The binder covers a patch of strands and an adjoining loop on its target, a NUDIX hydrolase, where phenylalanines and leucines lie among charged and polar side chains. Every structure and binding effect described here is computed, not measured.

Target sequence: MKEPKWFYLNEMEQPERGIAFVIMVTQFQEKYVIVYNNKRKGWEFPGGTCEPGETPLNAAGRELYEETGAIRFNLEPFGIYKMNENLGMVYYASVDEFNSMSFELPNHEIGGLKLVDALPSGMSFGEMFYTFLDQWTAYPSKGTIQYDMDLTGALLKSKRCCKGETR

Starting minibinder: GLMERVRRVLEELGETGDEEEIAEAIAEVIVDNMNDEEREEVYTLSSEYIKSLMRRLIKEAGISHELLRSIYRQMVRIVAQMQ

Here is the predicted structure of the unmutated complex.
Amino acid sequence: MKEPKWFYLNEMEQPERGIAFVIMVTQFQEKYVIVYNNKRKGWEFPGGTCEPGETPLNAAGRELYEETGAIRFNLEPFGIYKMNENLGMVYYASVDEFNSMSFELPNHEIGGLKLVDALPSGMSFGEMFYTFLDQWTAYPSKGTIQYDMDLTGALLKSKRCCKGETR
Amino acid sequence: GLMERVRRVLEELGETGDEEEIAEAIAEVIVDNMNDEEREEVYTLSSEYIKSLMRRLIKEAGISHELLRSIYRQMVRIVAQMQ
């Protein structure tokens, strides 16, 4: 009998507690945003480890900025994924704007950045990212919240939050 | 060439058009100048072709970084509509 790897947020009292990493199922203009990891030799949704004392939300914004150059985006958490002994918060992300300098070469860990209509075969981590997309597709979204990444790297909530449901 | 045409659009619309209107007009000029293979490259932000184009738009056509963001958005939209 396998233990579940996916945890629904509405079934948890403190879903942000103990989160070690974040993954963002990311779109721009209805296409998925994926990055190439040079170490794992595979395409991935943006994500990474939370820094000490960093909230999952701040980690999500930081990793989006660092890996894709996204500077205005909308976020909604929709689940928690257990990878080995670590818990990760999984967000939906809709990018509104990329930094025009994001077209510079990525750092050593990121070897590519592209938009796709569907996830290619052979994504890193086996079925994980395809499962996240299935979970998001079935998720009853309550609406995303928009954020801006300022030039100092600080995550700022936008003055206009989305109140309606968006997909 | 392409950059001269981009500069002309900036001159013709720069005082009367809003940013989105200007970005759309420039994106149309750029995409019209591409062949089918180059149009597909628009989806690969890390490609050397796209990076070189973006640098040229800034340096040779005088496109601001702010306008370039809108231009890229429009390029993706236009290419997607062709397919």

The binder's Tyr43, at the end of helix 3, and the following loop form backbone hydrogen bonds with a target strand, while helices 4 and 5 cover the neighboring surface. Residues below belong to the binder unless marked as the target's. Each variant is built from and compared with the reference, the best design so far.

## Variant 1

Does the Tyr43His, Ser46Asp variant bind less or more avidly than the starting design?

Prediction: Far less avidly. Tyr43 normally rests against target Lys31 and Leu115, and Ser46 hydrogen-bonds to the backbone of target Leu113. The variant cannot be placed reliably, and neither substitution can be blamed alone.

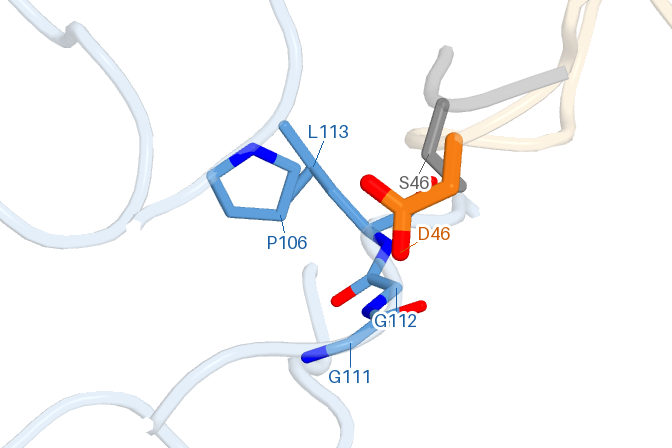
Ser46Asp overlaid on the reference pose, with the old side chain gray, the new one orange and target residues, including Gly112 and Leu113, blue. Only one of the repeated predictions is pictured each time, with dashes for its possible hydrogen bonds; some don't hold up in repeat predictions, and the text doesn't count them.

## Variant 2

Is the Tyr43Trp variant a weaker or stronger partner for the target?

Prediction: Weaker, it appears. No dependable pose emerges. Tryptophan is also aromatic, so the site beside target Lys31 and Leu115 may prefer tyrosine's particular shape or hydroxyl.

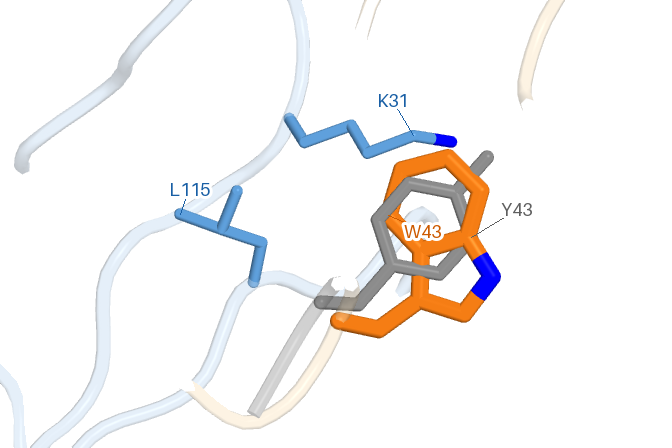
Tyr43Trp beside target Lys31 and Leu115.

## Variant 3

Is binding lower or higher after Thr44Asp?

Prediction: Higher. In the loop, threonine leans on target Lys114, whereas aspartate only grazes target Leu113 and Lys114. Attraction to the lysine's positive charge may help, although no salt bridge appears. Thr44Asp joins the reference.

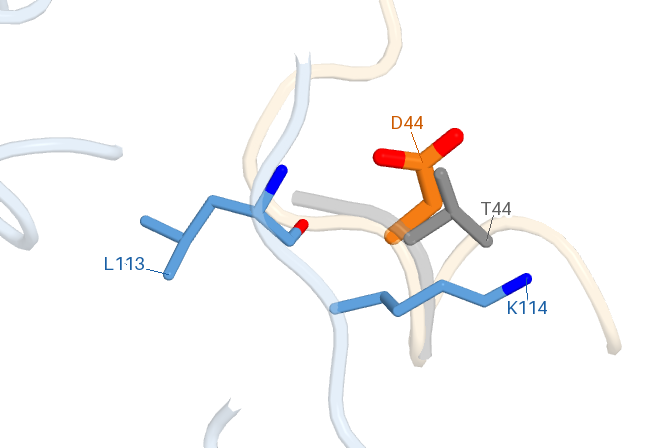
Thr44Asp beside target Leu113 and Lys114.

## Variant 4

Would the Tyr72Val variant outcompete the reference?

Prediction: No, plausibly it would lose. From helix 5, tyrosine reaches target Phe28 and Met101, while valine meets only target Phe103. The smaller side chain probably covers this hydrophobic surface less fully.

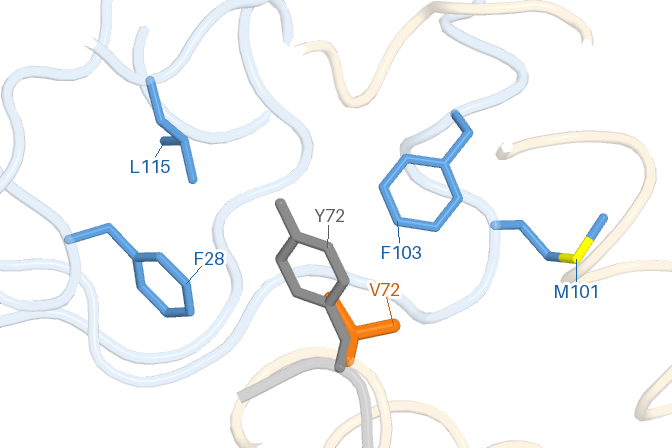
Tyr72Val with target Phe28, Met101 and Phe103.

## Variant 5

Does the Leu45Ile variant bind less or more avidly than the reference?

Prediction: Less avidly. The loop's leucine nestles among target Phe98, Met101, Leu113, Lys114 and Leu115. Isoleucine retains only the packing and backbone hydrogen bond with target Leu113, suggesting that branching nearer the backbone fits poorly.

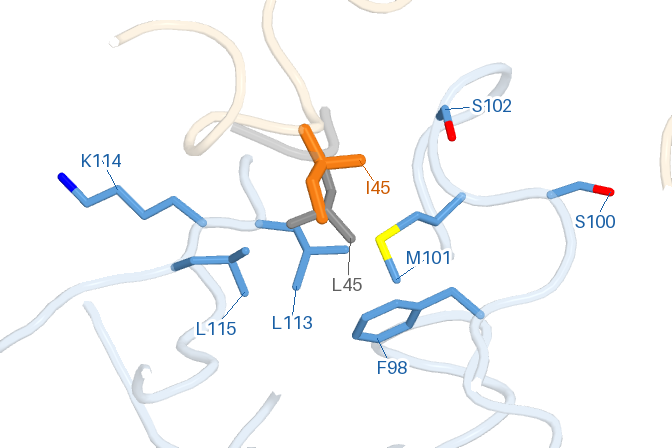
Leu45Ile among target Phe98, Met101, Leu113 and Leu115.

## Variant 6

Is the Tyr43His, Leu45Asp variant a weaker or stronger partner?

Prediction: Much weaker, it appears. Both original residues touch target Leu115, and the variant has no trustworthy pose. Burying a charge in leucine's hydrophobic site is probably costly, though the histidine may contribute.

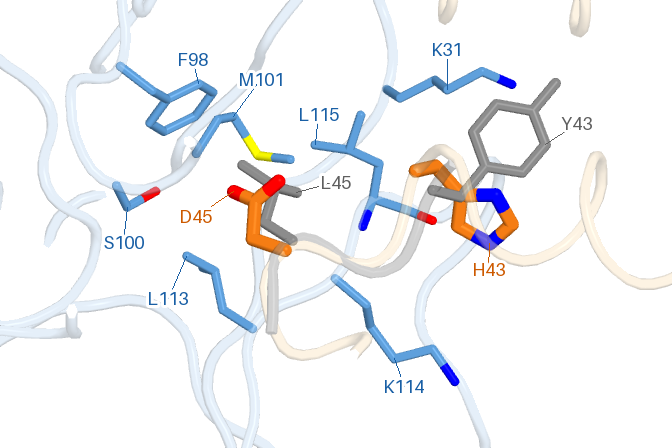
Tyr43His and Leu45Asp overlaid on the reference pose, near target Lys31, Phe98 and Leu115.

## Variant 7

Is binding lower or higher after Leu45Met and Arg73Ile?

Prediction: Lower. Methionine gains target Phe103 but loses target Met101, Lys114 and Leu115. On helix 5, isoleucine touches target Phe28, and position 73's backbone hydrogen bond to target Gln29 disappears. Either change could be responsible.

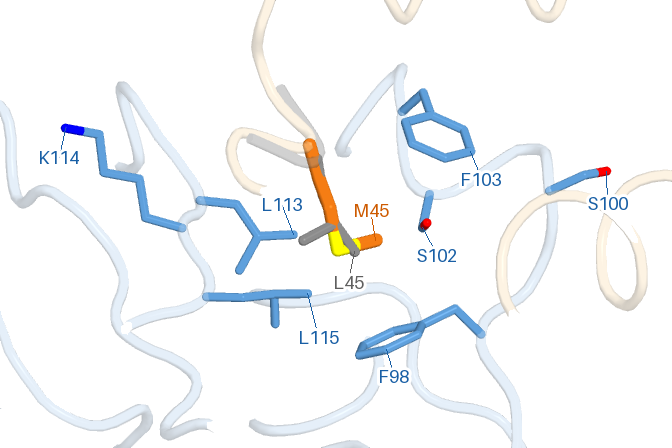
Leu45Met among target Phe98, Phe103, Leu113 and Leu115.

## Variant 8

Would the Asn33Ala variant outcompete the reference?

Prediction: Plausibly not; they look evenly matched. Neither side chain at this helix 2 position makes lasting contact with the target, which may explain the tie. Asn33 stays.

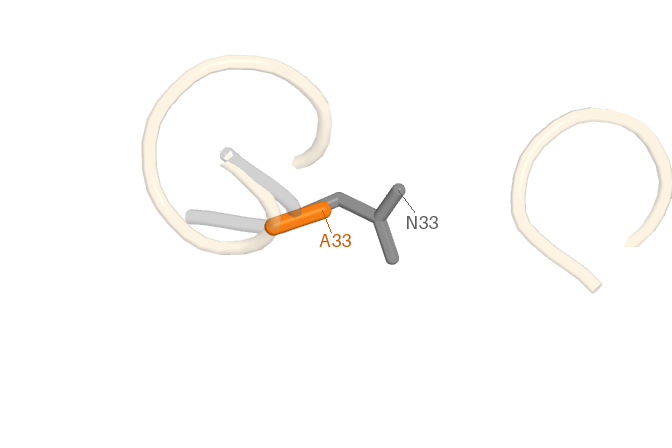
Asn33Ala, with no target residue near enough to draw.

## Variant 9

Does the Ser46Thr, Ile50Leu variant bind less or more avidly than the reference?

Prediction: More avidly. Threonine keeps serine's side-chain hydrogen bond to the backbone of target Leu113 and adds packing there, though the bond between their backbones is lost. On helix 4, Ile50 touches target Met101, while leucine has no steady partner. Threonine's extra methyl may help, but its effect is not isolated. Both substitutions are kept.

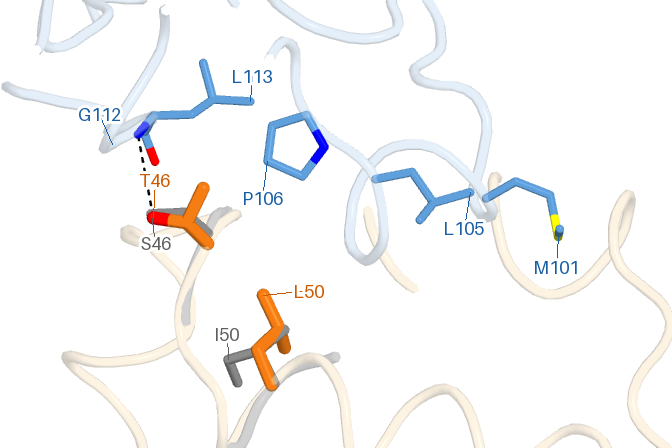
Ser46Thr and Ile50Leu near target Met101, Gly112 and Leu113.

## Variant 10

Is the Leu45Ile, Met54Leu variant a weaker or stronger partner?

Prediction: Much weaker, it appears. Position 45 still meets target Phe98, Leu113 and Leu115, and position 54, on helix 4, still meets target Phe103. The contacts do not explain the drop, although Leu45Ile is also unfavorable alone.

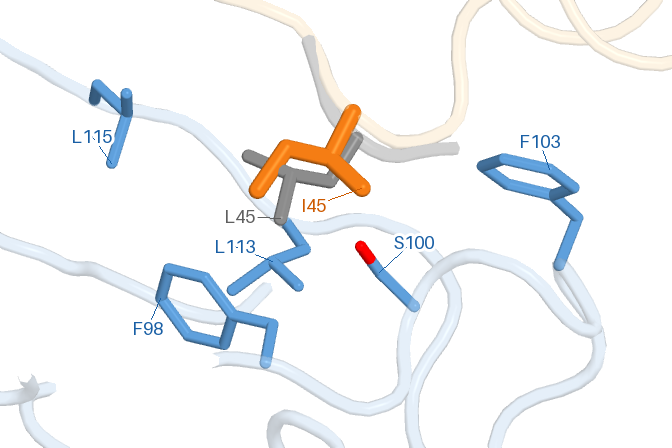
Leu45Ile among target Phe98, Leu113 and Leu115.

## Variant 11

Is binding lower or higher after Tyr43Glu and Arg69Val?

Prediction: Far lower. The variant gives up the ring lying against target Lys31 and Leu115, and the helix 5 arginine touching target Ile71. Its pose is uncertain, but the result fits the other replacements of Tyr43.

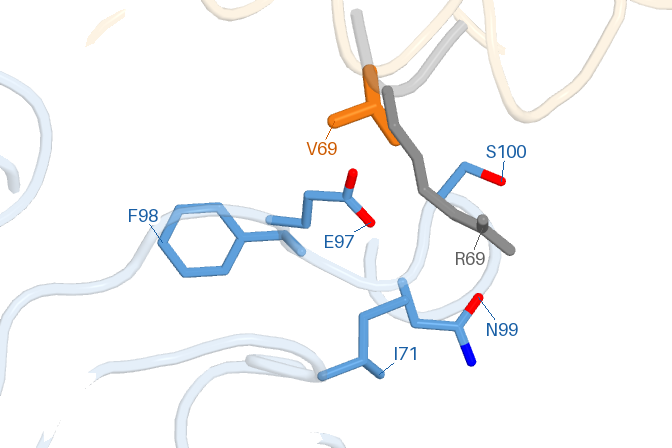
Arg69Val near target Ile71 and Glu97.

## Variant 12

Would the Leu45Phe, Ala80Val variant outcompete the reference?

Prediction: No, plausibly it would lose by a wide margin. Phenylalanine keeps leucine's partners and adds target Phe103, and valine on helix 5 presses against target Lys31, which alanine only brushes. However, Tyr72 leaves target Phe28 and Arg73 loses its salt bridge to target Glu97, so the added bulk may disturb the fit.

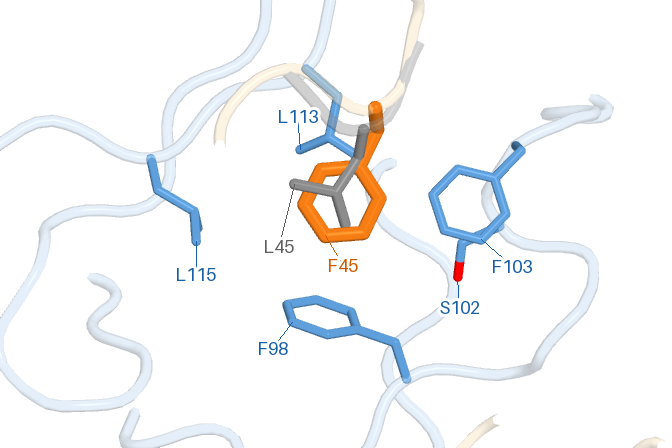
Leu45Phe among target Phe98, Phe103, Leu113 and Leu115.

## Variant 13

Does the Leu45Phe, Thr46Ser variant bind less or more avidly than the reference?

Prediction: Less avidly. Phenylalanine additionally reaches target Ser102 and Phe103, but serine lacks threonine's hydrogen bond to target Leu113. Serine makes that bond in earlier designs, so the ring may be nudging the loop off the strand.

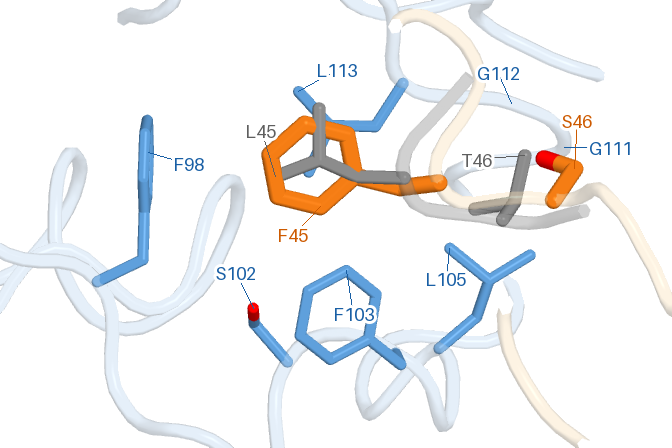
Leu45Phe and Thr46Ser near target Phe103, Gly112 and Leu113.

## Variant 14

Is the Arg69Ala, Arg73Thr variant a weaker or stronger partner?

Prediction: Stronger, it appears. Position 69 trades contact with target Ile71 for target Glu97. Thr73 keeps the packing against target Phe28 and the backbone hydrogen bond to target Gln29, but gives up the salt bridge with target Glu97. Shorter side chains may seat helix 5 more comfortably. Both substitutions enter the reference, their separate effects unknown.

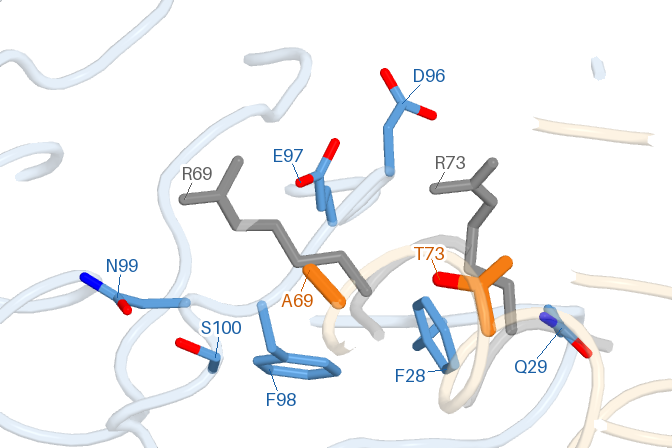
Arg69Ala and Arg73Thr near target Phe28, Gln29 and Glu97.

## Variant 15

Is binding lower or higher after Thr73Trp?

Prediction: Far lower. Tryptophan loses the hydrogen bond to target Gln29 and reaches beyond target Phe28 to target Phe98, Leu113 and Leu115. The binder shifts, and Leu45 loses target Phe98 and Leu115, suggesting that the two side chains compete for one site.

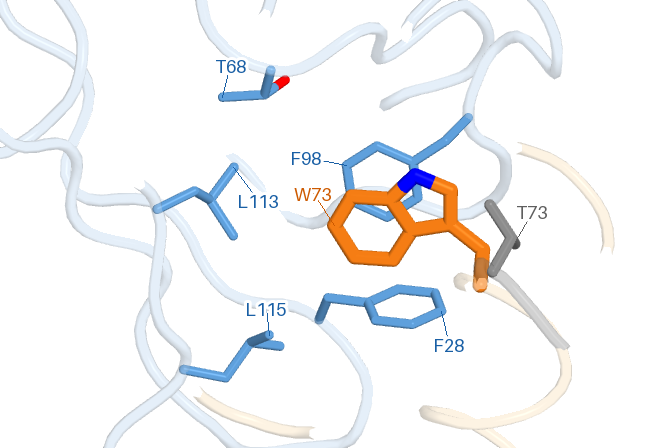
Thr73Trp near target Phe28, Phe98 and Leu115, with the old binder overlaid on the new pose.

## Variant 16

Would the Ile58Lys variant outcompete the reference?

Prediction: Plausibly not; they look evenly matched. On helix 4, isoleucine has no steady target partner and lysine only skims target Met101, so the position seems peripheral. Ile58 stays.

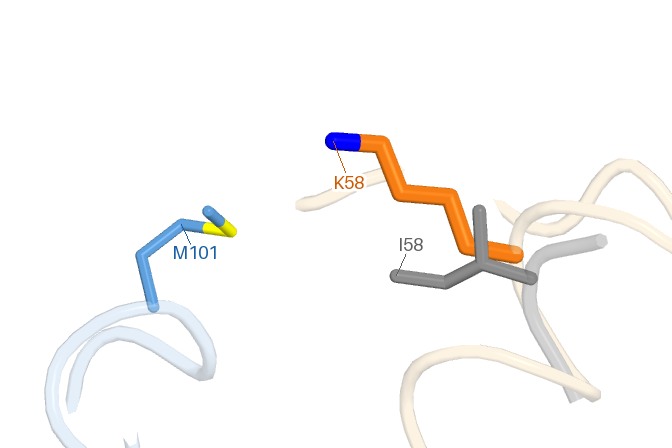
Ile58Lys near target Met101.

## Variant 17

Does the Ala80Asp variant bind less or more avidly than the reference?

Prediction: Less avidly. Aspartate turns a glancing contact with target Lys31 into a salt bridge, but also approaches target Asp117. Repulsion and the cost of shedding water may outweigh the new pairing.

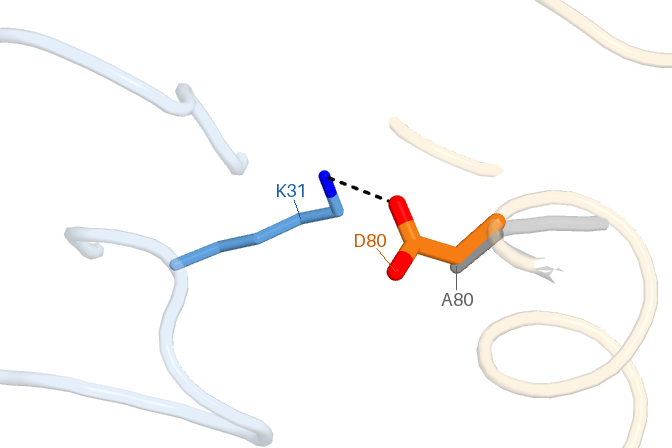
Ala80Asp beside target Lys31.

## Variant 18

Is the Leu45Gln, Arg55Leu variant a weaker or stronger partner?

Prediction: Weaker, it appears. Glutamine hydrogen-bonds to target Ser102 but leaves target Phe98, Phe103 and Leu115. On helix 4, position 55 exchanges a salt bridge with target Glu104 for packing against target Phe103. The binder shifts, and the new contacts probably fail to repay those lost.

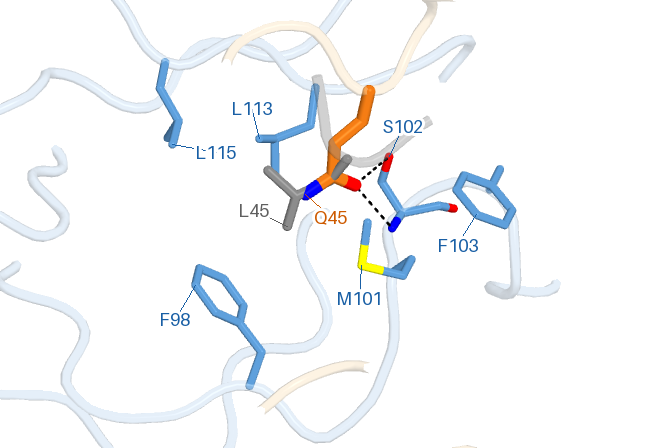
Leu45Gln near target Phe98, Ser102 and Leu113.

## What the target wants

The best design is variant 14, which carries Thr44Asp, Ser46Thr, Ile50Leu, Arg69Ala and Arg73Thr. It is predicted to bind far better than the start, with a confidently modelled interface.

Final sequence: GLMERVRRVLEELGETGDEEEIAEAIAEVIVDNMNDEEREEVYDLTSEYLKSLMRRLIKEAGISHELLASIYTQMVRIVAQMQ

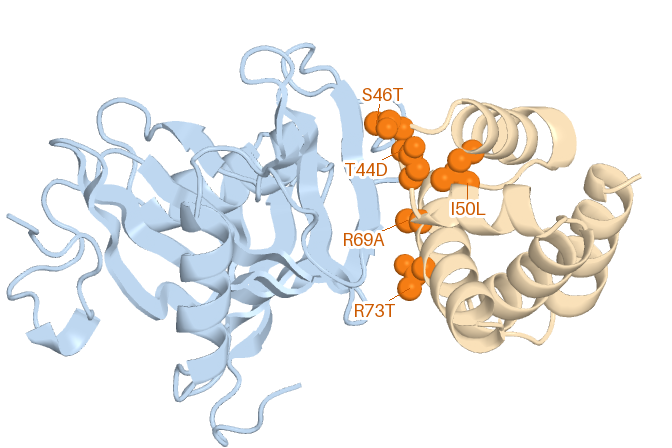
The final complex, with the target pale blue, the binder pale orange and the substituted side chains as orange spheres.

The predictions favor a binder that hydrogen-bonds to the backbone of target Leu113 and Leu115, with tyrosine at 43 and leucine at 45 fitting the adjoining surface. They prefer aspartate at 44, near target Lys114, and Thr46 together with Leu50. Helix 4 covers target Phe103 with Leu50, Lys51 and Met54. Helix 5 does best with tyrosine's ring at 72 and the compact pair Ala69 and Thr73.

The predictions argue against replacing Tyr43, changing the shape or polarity of Leu45, shrinking Tyr72, or placing a bulky ring at 73 or a negative charge at 80. An added contact or salt bridge does not by itself promise better predicted binding.